The surface covered by this nanobody was a largely nonpolar patch of strands and loops, bordered by a helix bearing arginines and a histidine. It belonged to a thiamine pyrophosphate enzyme N-terminal TPP-binding domain-containing protein from Pseudomonadota.

Target sequence: MHWIQVIIGPLETLTAARRELPAAVVCPLRQGFALIPITDEVEAALRVRGDQALAVRPHSGEMAVGVARLAAELSEAGPIVYAATYIHGGTGGQDAIAWLGGQVVINLGDDEDAMSPWPDSPISRVLRHIGVVAAEGEDEFDALGLGSHRSNEAWAKEAALDGAQGG

Starting nanobody: QVQLQESGGGLVQAGGSLRLSCAVSGIIFSPALMYWYRQAPGKQRELVAIINIKDEPLYADSAKGRFTISRDNTKNTVYLQMDNLKPEDTAVYYCNAFIAKTLYWGQGTQVTVSS

This is the structural model for those sequences.
Amino acid sequence: MHWIQVIIGPLETLTAARRELPAAVVCPLRQGFALIPITDEVEAALRVRGDQALAVRPHSGEMAVGVARLAAELSEAGPIVYAATYIHGGTGGQDAIAWLGGQVVINLGDDEDAMSPWPDSPISRVLRHIGVVAAEGEDEFDALGLGSHRSNEAWAKEAALDGAQGG
Amino acid sequence: QVQLQESGGGLVQAGGSLRLSCAVSGIIFSPALMYWYRQAPGKQRELVAIINIKDEPLYADSAKGRFTISRDNTKNTVYLQMDNLKPEDTAVYYCNAFIAKTLYWGQGTQVTVSS
Repeated sequence: MHWIQVIIGPLETLTAARRELPAAVVCPLRQGFALIPITDEVEAALRVRGDQALAVRPHSGEMAVGVARLAAELSEAGPIVYAATYIHGGTGGQDAIAWLGGQVVINLGDDEDAMSPWPDSPISRVLRHIGVVAAEGEDEFDALGLGSHRSNEAWAKEAALDGAQGG
Repeated sequence: QVQLQESGGGLVQAGGSLRLSCAVSGIIFSPALMYWYRQAPGKQRELVAIINIKDEPLYADSAKGRFTISRDNTKNTVYLQMDNLKPEDTAVYYCNAFIAKTLYWGQGTQVTVSS
């Protein structure tokens, strides 16, 4: 099972975002990127902020309330990607949305019950457009290391252990 | 110091063409993304086109079939060829570049299409 909902962006941008969203944990990826897993704690914090709804939706899944506003705001400093996987037993799909300069610039997703073939998953295609580099035989999902954990909670738990060590 | 220099805007009659250029200077690394936004008076900014470092374009619906984005990585320059221009294309066109994890905005160039 692979079930994540994350915000991906430049490491410095996401690290700075913690000032206004202390529930967020920032997980380093490769190539100068990082992710924030949209845990229950992050989702609750976004809901309390009283966000206005932005008119953008993923193709097949549901994006947590307030994520679109957060992504748009952060994207003034660089590209921001919402990425979601809904994979169980080799079936399901993906959604990916990118913001740049406060605007949605790409919104890709699998059709219901029709996963895109490797290496052209929605997440890999969006990451490719924002300049992620994949080696021969690799897609951009793997190039960033997104496969290291299969859930938001696993991502957040690893980052919390690293943060506790750094102090 | 990074600078974006836009050019090619101006006044053109409906049905005409313009080519916008945006040259990026003061950089060590080539831009990962280069793109154009536009903003008409009283309207929100809207995306026109994006091009990545591999020359793969993405177009907004309003631009498809009439506009072509391209880049020259040896000159770090992005171009927007605009054909069959219409009065509704009148706007300030902004060049933007994503370079070494930082987003830079140009100052904009005015495009005015008369009927």

However plausible, the structures and binding effects described here were predictions, not measurements. Residues were numbered sequentially along each chain, without an antibody numbering scheme.

At the start, the binder's L33 and Y35 in CDR1 and L103 in CDR3 gathered around target L100. Framework L47 and CDR2 residues I50 and L58 covered the target strand carrying V105 and I106. Each trial edited the best design so far, called the incumbent.

## Trial 1: F98→W/T102→A

The predicted binding outcome for F98→W/T102→A, compared with the starting design, was a loss. In CDR3, F98 had rested on target P10, G78 and P79, while T102 only grazed target A77. The variant could not be placed reliably. Tryptophan may have been too bulky for this site, though the alanine's share was unknown.

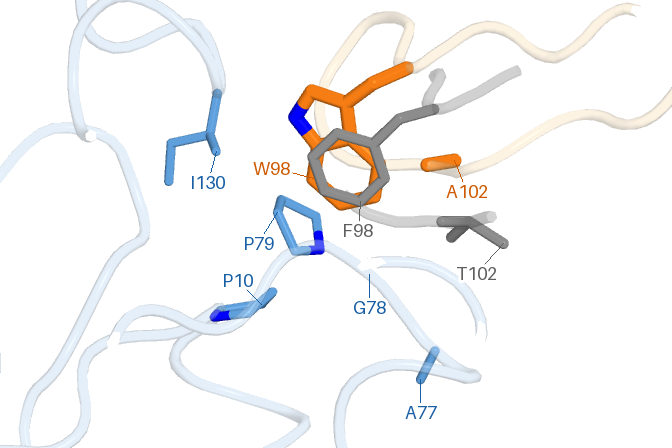
F98→W/T102→A, with old side chains gray, new ones orange, and target residues including P10, A77 and P79 blue. Only one of the repeated predictions is pictured each time, with dashes for its possible hydrogen bonds; the discussion ignores those that don't recur across predictions.

## Trial 2: T102→V/L103→N

Modelled binding after T102→V/L103→N moved downward relative to the incumbent. Binder L103 had lain against target L100, and no dependable pose emerged after the edits. A polar asparagine would be a poor partner for that leucine, although the neighboring valine could also have mattered.

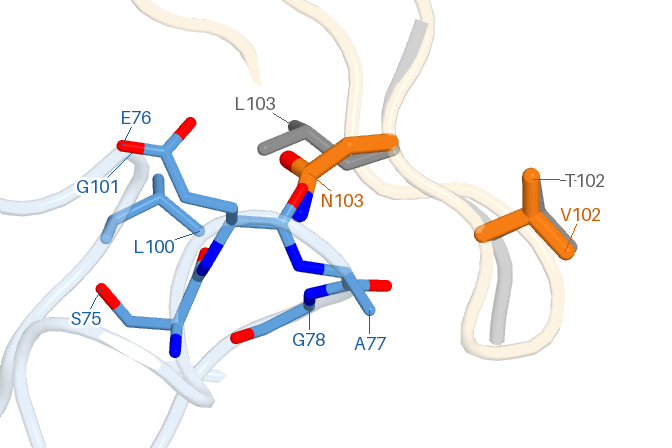
T102→V/L103→N laid onto the incumbent's pose, near target A77 and L100.

## Trial 3: P31→S/F98→Y

It seemed that P31→S/F98→Y left predicted affinity lower. P31 in CDR1 had made no steady target contact, and the variant's placement was uncertain. Tyrosine added a hydroxyl to the ring that had faced target P10 and P79, whose side chains could offer it no hydrogen bond. Removing the binder's proline might also have altered CDR1.

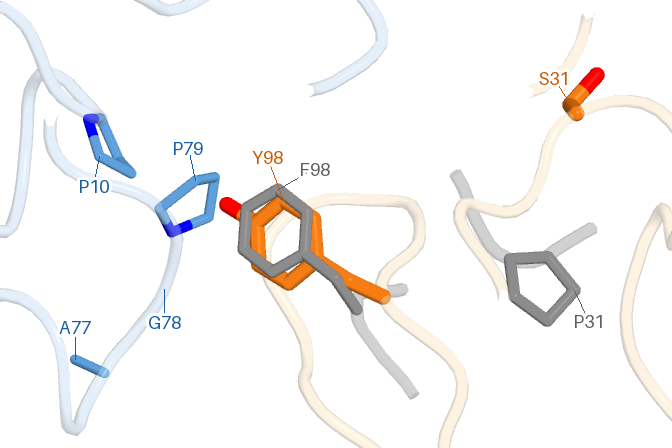
P31→S/F98→Y, shown with target P10, A77, G78 and P79.

## Trial 4: L33→W/L58→Y

The prediction for L33→W/L58→Y was affinity-reducing. Binder L33 had touched target L100 and I130, and binder L58 had met target I106. Both leucines already had aliphatic partners, so large aromatic rings may simply have crowded the interface. There was no trustworthy pose against which to check that idea.

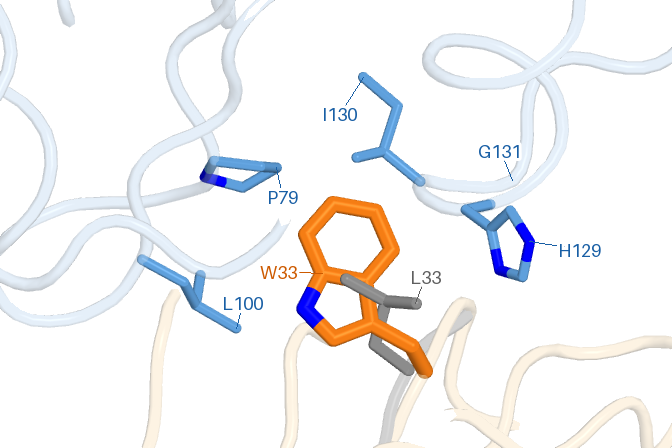
L33→W laid onto the incumbent's pose, among target L100, H129 and I130.

## Trial 5: L58→I/L103→F

Against the incumbent, the computed outcome for L58→I/L103→F was a loss. The edits kept nonpolar side chains at positions that had faced target I106 and L100, respectively, yet the variant found no convincing fit. Shape probably mattered, since isoleucine branches closer to the backbone and phenylalanine is broader. The starting design remained the incumbent.

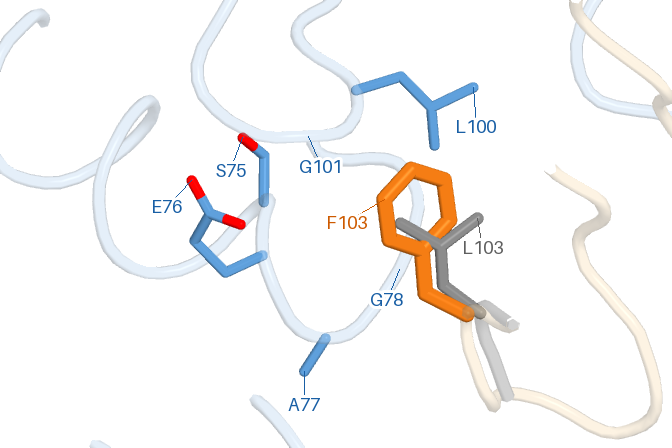
L103→F laid onto the incumbent's pose, beside target G78, L100 and G101.

## Trial 6: F98→L/K101→F

Per the model, binding after F98→L/K101→F moved upward. In CDR3, K101 had touched only target G32, whereas F101 reached P10, G32, F33 and P79. The smaller binder L98 kept target P79, gave up P10 and G78, and picked up I130.

The pair appeared to share out the nonpolar surface better, with an aromatic ring well suited to the target's prolines and phenylalanine, but neither edit was tested alone. Among other shifts, binder Y37 gained contact with target V105 and lost its hydrogen bond to the L100 backbone. Both edits were carried forward.

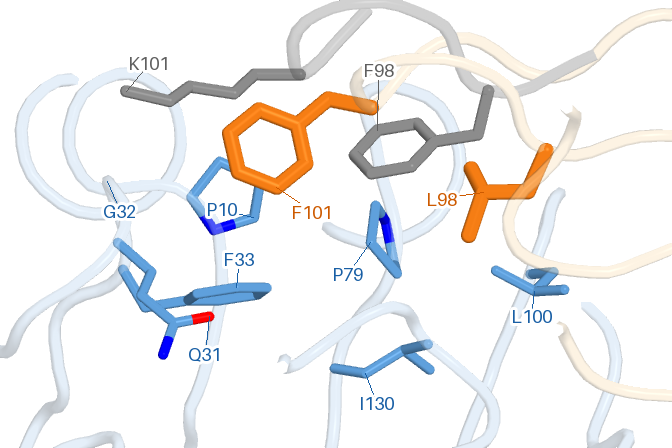
F98→L/K101→F, with target P10, G32, F33, P79 and I130.

## Trial 7: P31→D/N52→S

P31→D/N52→S appeared to leave predicted affinity far higher. In the incumbent, CDR2 residue N52 had leaned on and hydrogen-bonded to target H129, while the new serine merely brushed R128 and H129. Binder position 31 had no steady contact before or after.

These local contacts did not explain the gain. Elsewhere, however, binder Y35 acquired a hydrogen bond to the target's H129 backbone, and binder K54 lost a like-charge encounter with target R128. A smaller residue at 52 may have let the binder settle differently, though D31 could have contributed indirectly. This variant became the incumbent.

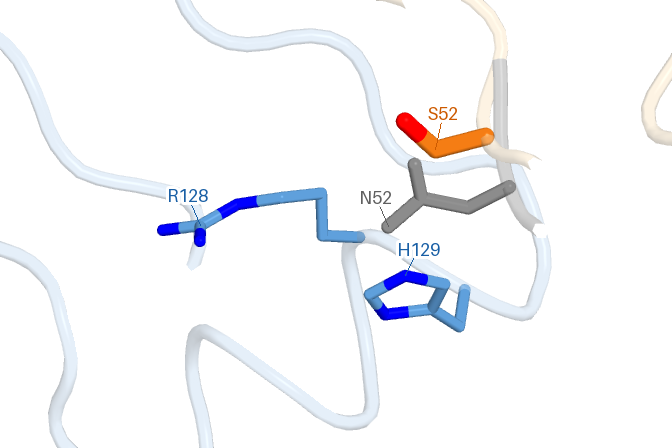
N52→S beside target R128 and H129.

## Trial 8: Y35→F/I50→R

Y35→F/I50→R was modelled as strongly affinity-reducing. Phenylalanine lacked the hydroxyl with which binder Y35 had bonded to the target's H129 backbone. Arginine brought a long, charged side chain to where binder I50 had nestled against target I106 and H129. Either could have been costly, and no reliable complex was obtained.

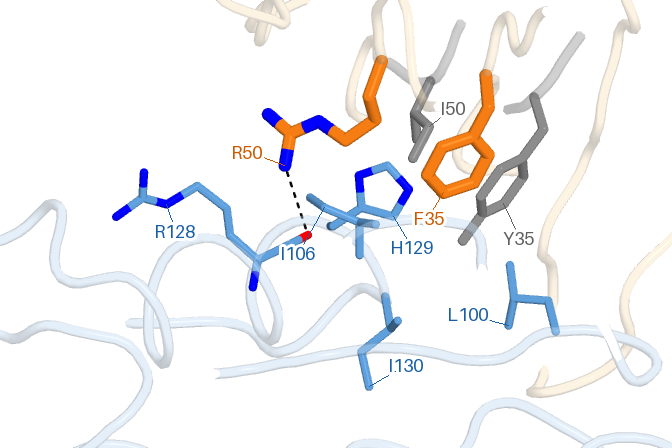
Y35→F/I50→R, with target L100, I106, R128 and H129.

## Trial 9: Y35→F/F101→G

The predicted outcome for Y35→F/F101→G, set against the incumbent, was a large loss. The binder again lost the Y35 hydroxyl, and glycine removed the ring that had covered target P10, G32, F33 and P79. The pose was unresolved. Two large losses involving Y35→F cast suspicion on it, but each time its companion edit was drastic enough to be responsible.

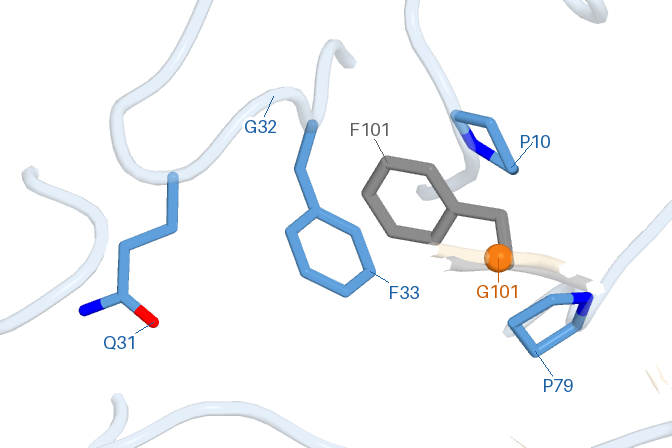
F101→G laid onto the incumbent's pose, facing target P10, G32, F33 and P79.

## Trial 10: I28→T/L33→V

Computed binding after I28→T/L33→V moved upward from the incumbent. Binder L33 had touched target H129, I130 and G131, whereas V33 retained only H129. Position 28, also in CDR1, made no lasting contact in either form.

Meanwhile, binder S52 settled against target R128 and H129, and binder K54 formed a salt bridge with target E140. Shortening residue 33 perhaps allowed CDR2 to approach more closely, although the threonine's role could not be separated. Both edits were kept.

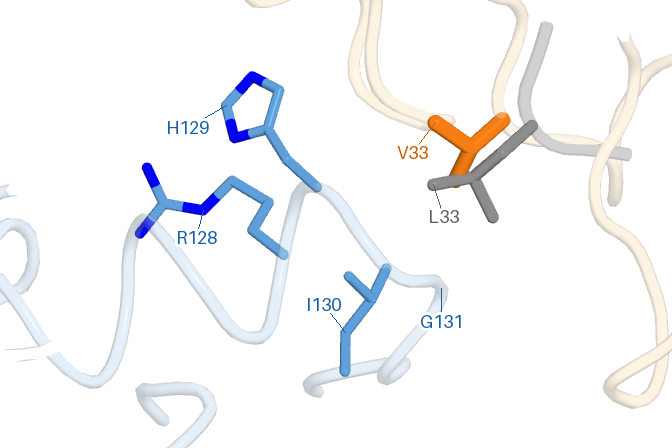
L33→V next to target R128, H129, I130 and G131.

## Trial 11: S52→Y/I53→V

It seemed that S52→Y/I53→V left expected affinity much lower. Binder S52 had fitted against target R128 and H129, while binder I53 had only skimmed target V133. No clear binding arrangement emerged. Crowding of the helix by tyrosine was the likelier explanation, consistent with the earlier gain when residue 52 became smaller.

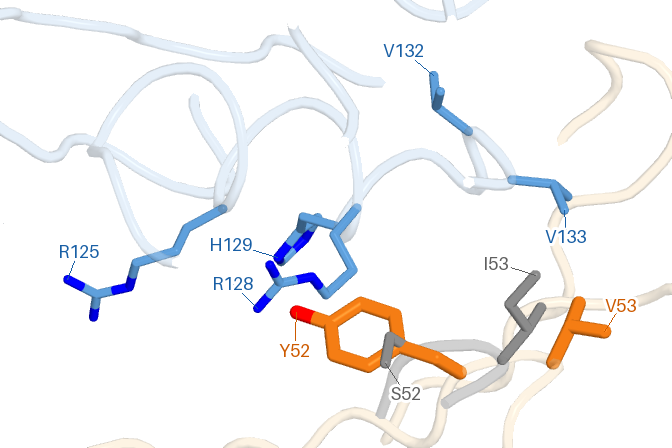
S52→Y/I53→V, with target R128, H129 and V133.

## Trial 12: I50→Y/F101→D

The prediction marked I50→Y/F101→D as strongly affinity-reducing. Aspartate put a charge where binder F101 had covered the nonpolar patch around target F33, and burying an unpaired charge is expensive. Tyrosine also demanded more room than binder I50 had occupied beside target I106 and H129. Without a credible pose, both explanations remained inferences.

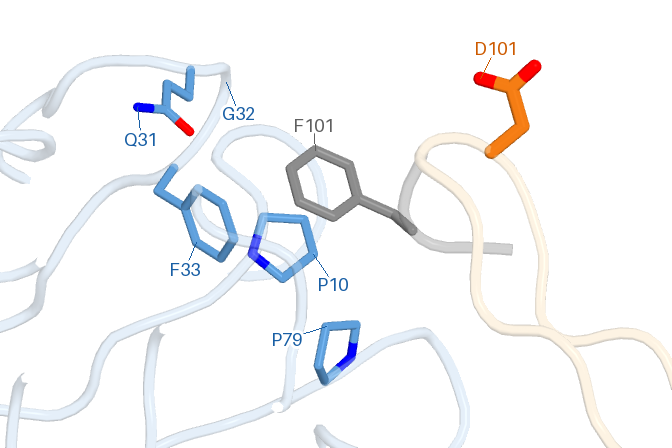
F101→D laid onto the incumbent's pose, near target P10, F33 and P79.

## Trial 13: E56→L/F101→L

Relative to the incumbent, the modelled outcome for E56→L/F101→L was a large loss. E56 in CDR2 had formed salt bridges with target R125 and R128, despite lying near the like-charged D120. Leucine touched R128 and preserved the backbone hydrogen bond to target H129, but could not pair with the charges.

Binder L101 kept most of the phenylalanine's partners but no longer reached target P79, and the bridge from binder K54 to target E140 also disappeared. Lost charge pairing was a plausible cause, perhaps compounded by thinner packing in CDR3.

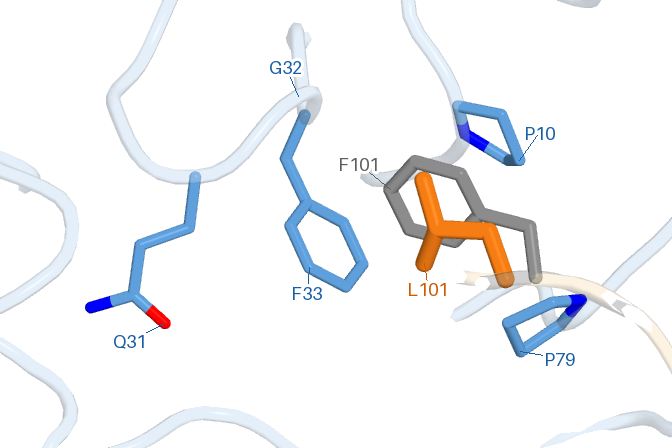
F101→L, shown with target P10, G32, F33 and P79.

## Trial 14: I50→F/E56→A

Per the model, binding after I50→F/E56→A moved sharply downward. Alanine removed the carboxylate that had paired with target R125 and R128, while phenylalanine added bulk at the position facing target I106 and H129. The variant's position on the target was uncertain. Every larger replacement for binder I50 had accompanied a large loss, suggesting limited room, though none was tried alone.

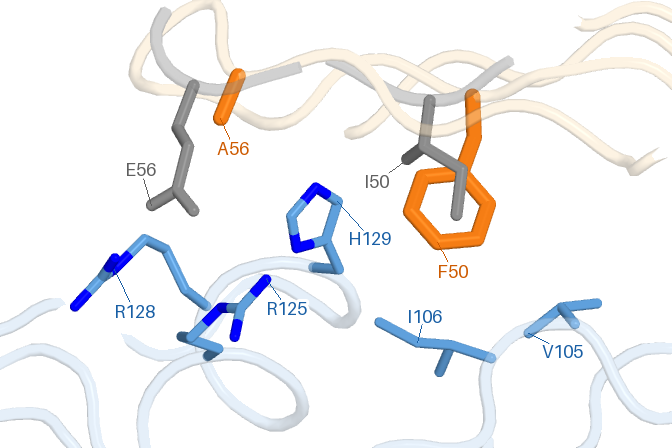
I50→F/E56→A, with target I106, R125, R128 and H129.

## Trial 15: L58→T/L98→N

L58→T/L98→N appeared to leave computed affinity far lower. Binder L58 had rested on target I106 and H129; threonine kept the former contact and hydrogen-bonded to the latter. Binder L98 had sat against target P79 and I130, but asparagine scarcely reached these or L100. Nearby, binder I50 shifted from target I106 to V105, and binder Y37 lost V105. The new hydrogen bond apparently could not offset the weaker nonpolar packing, and the incumbent stood.

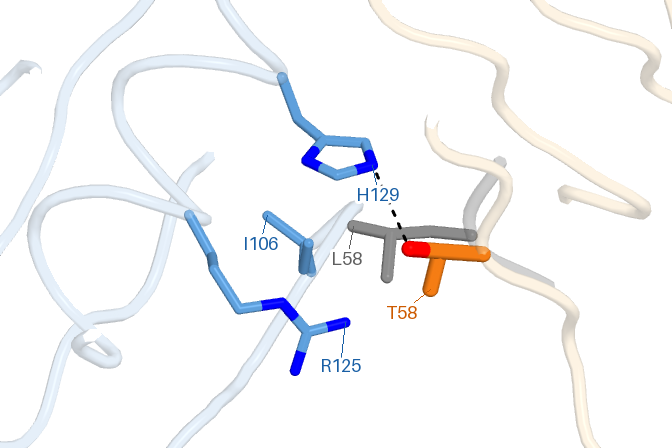
L58→T beside target I106, R125 and H129.

## The resulting design

The best design was that of trial 10, with predicted binding far better than at the start. It carried I28→T/P31→D/L33→V/N52→S/F98→L/K101→F.

Final nanobody: QVQLQESGGGLVQAGGSLRLSCAVSGITFSDAVMYWYRQAPGKQRELVAIISIKDEPLYADSAKGRFTISRDNTKNTVYLQMDNLKPEDTAVYYCNALIAFTLYWGQGTQVTVSS

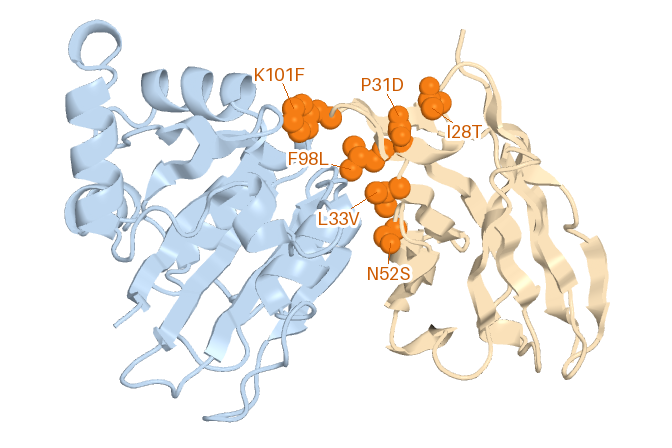
The whole final complex, with the target pale blue, the binder pale orange, and side chains differing from the start as orange spheres.

Because edits came in pairs, preferences at single positions remained inferences. In CDR3, the predictions favored nonpolar side chains: an aromatic F101 over target P10, G32, F33 and P79, a leucine at 98 against target P79 and I130, and another at 103 against target L100. Binder Y37 and L47 covered target V105, while the medium-sized aliphatic I50 and L58 suited target I106 and H129.

Around target H129, the predictions favored small binder residues at 33 and 52, and a tyrosine at 35 able to bond to the backbone. They also favored complementary charges, with acidic binder E56 facing target R125 and R128, and basic binder K54 facing target E140.

They disfavored designs that added bulk at binder positions 33, 50, 52 or 98, put polar side chains at 98, 101 or 103, or removed the Y35 hydroxyl, the E56 charge or the F101 ring.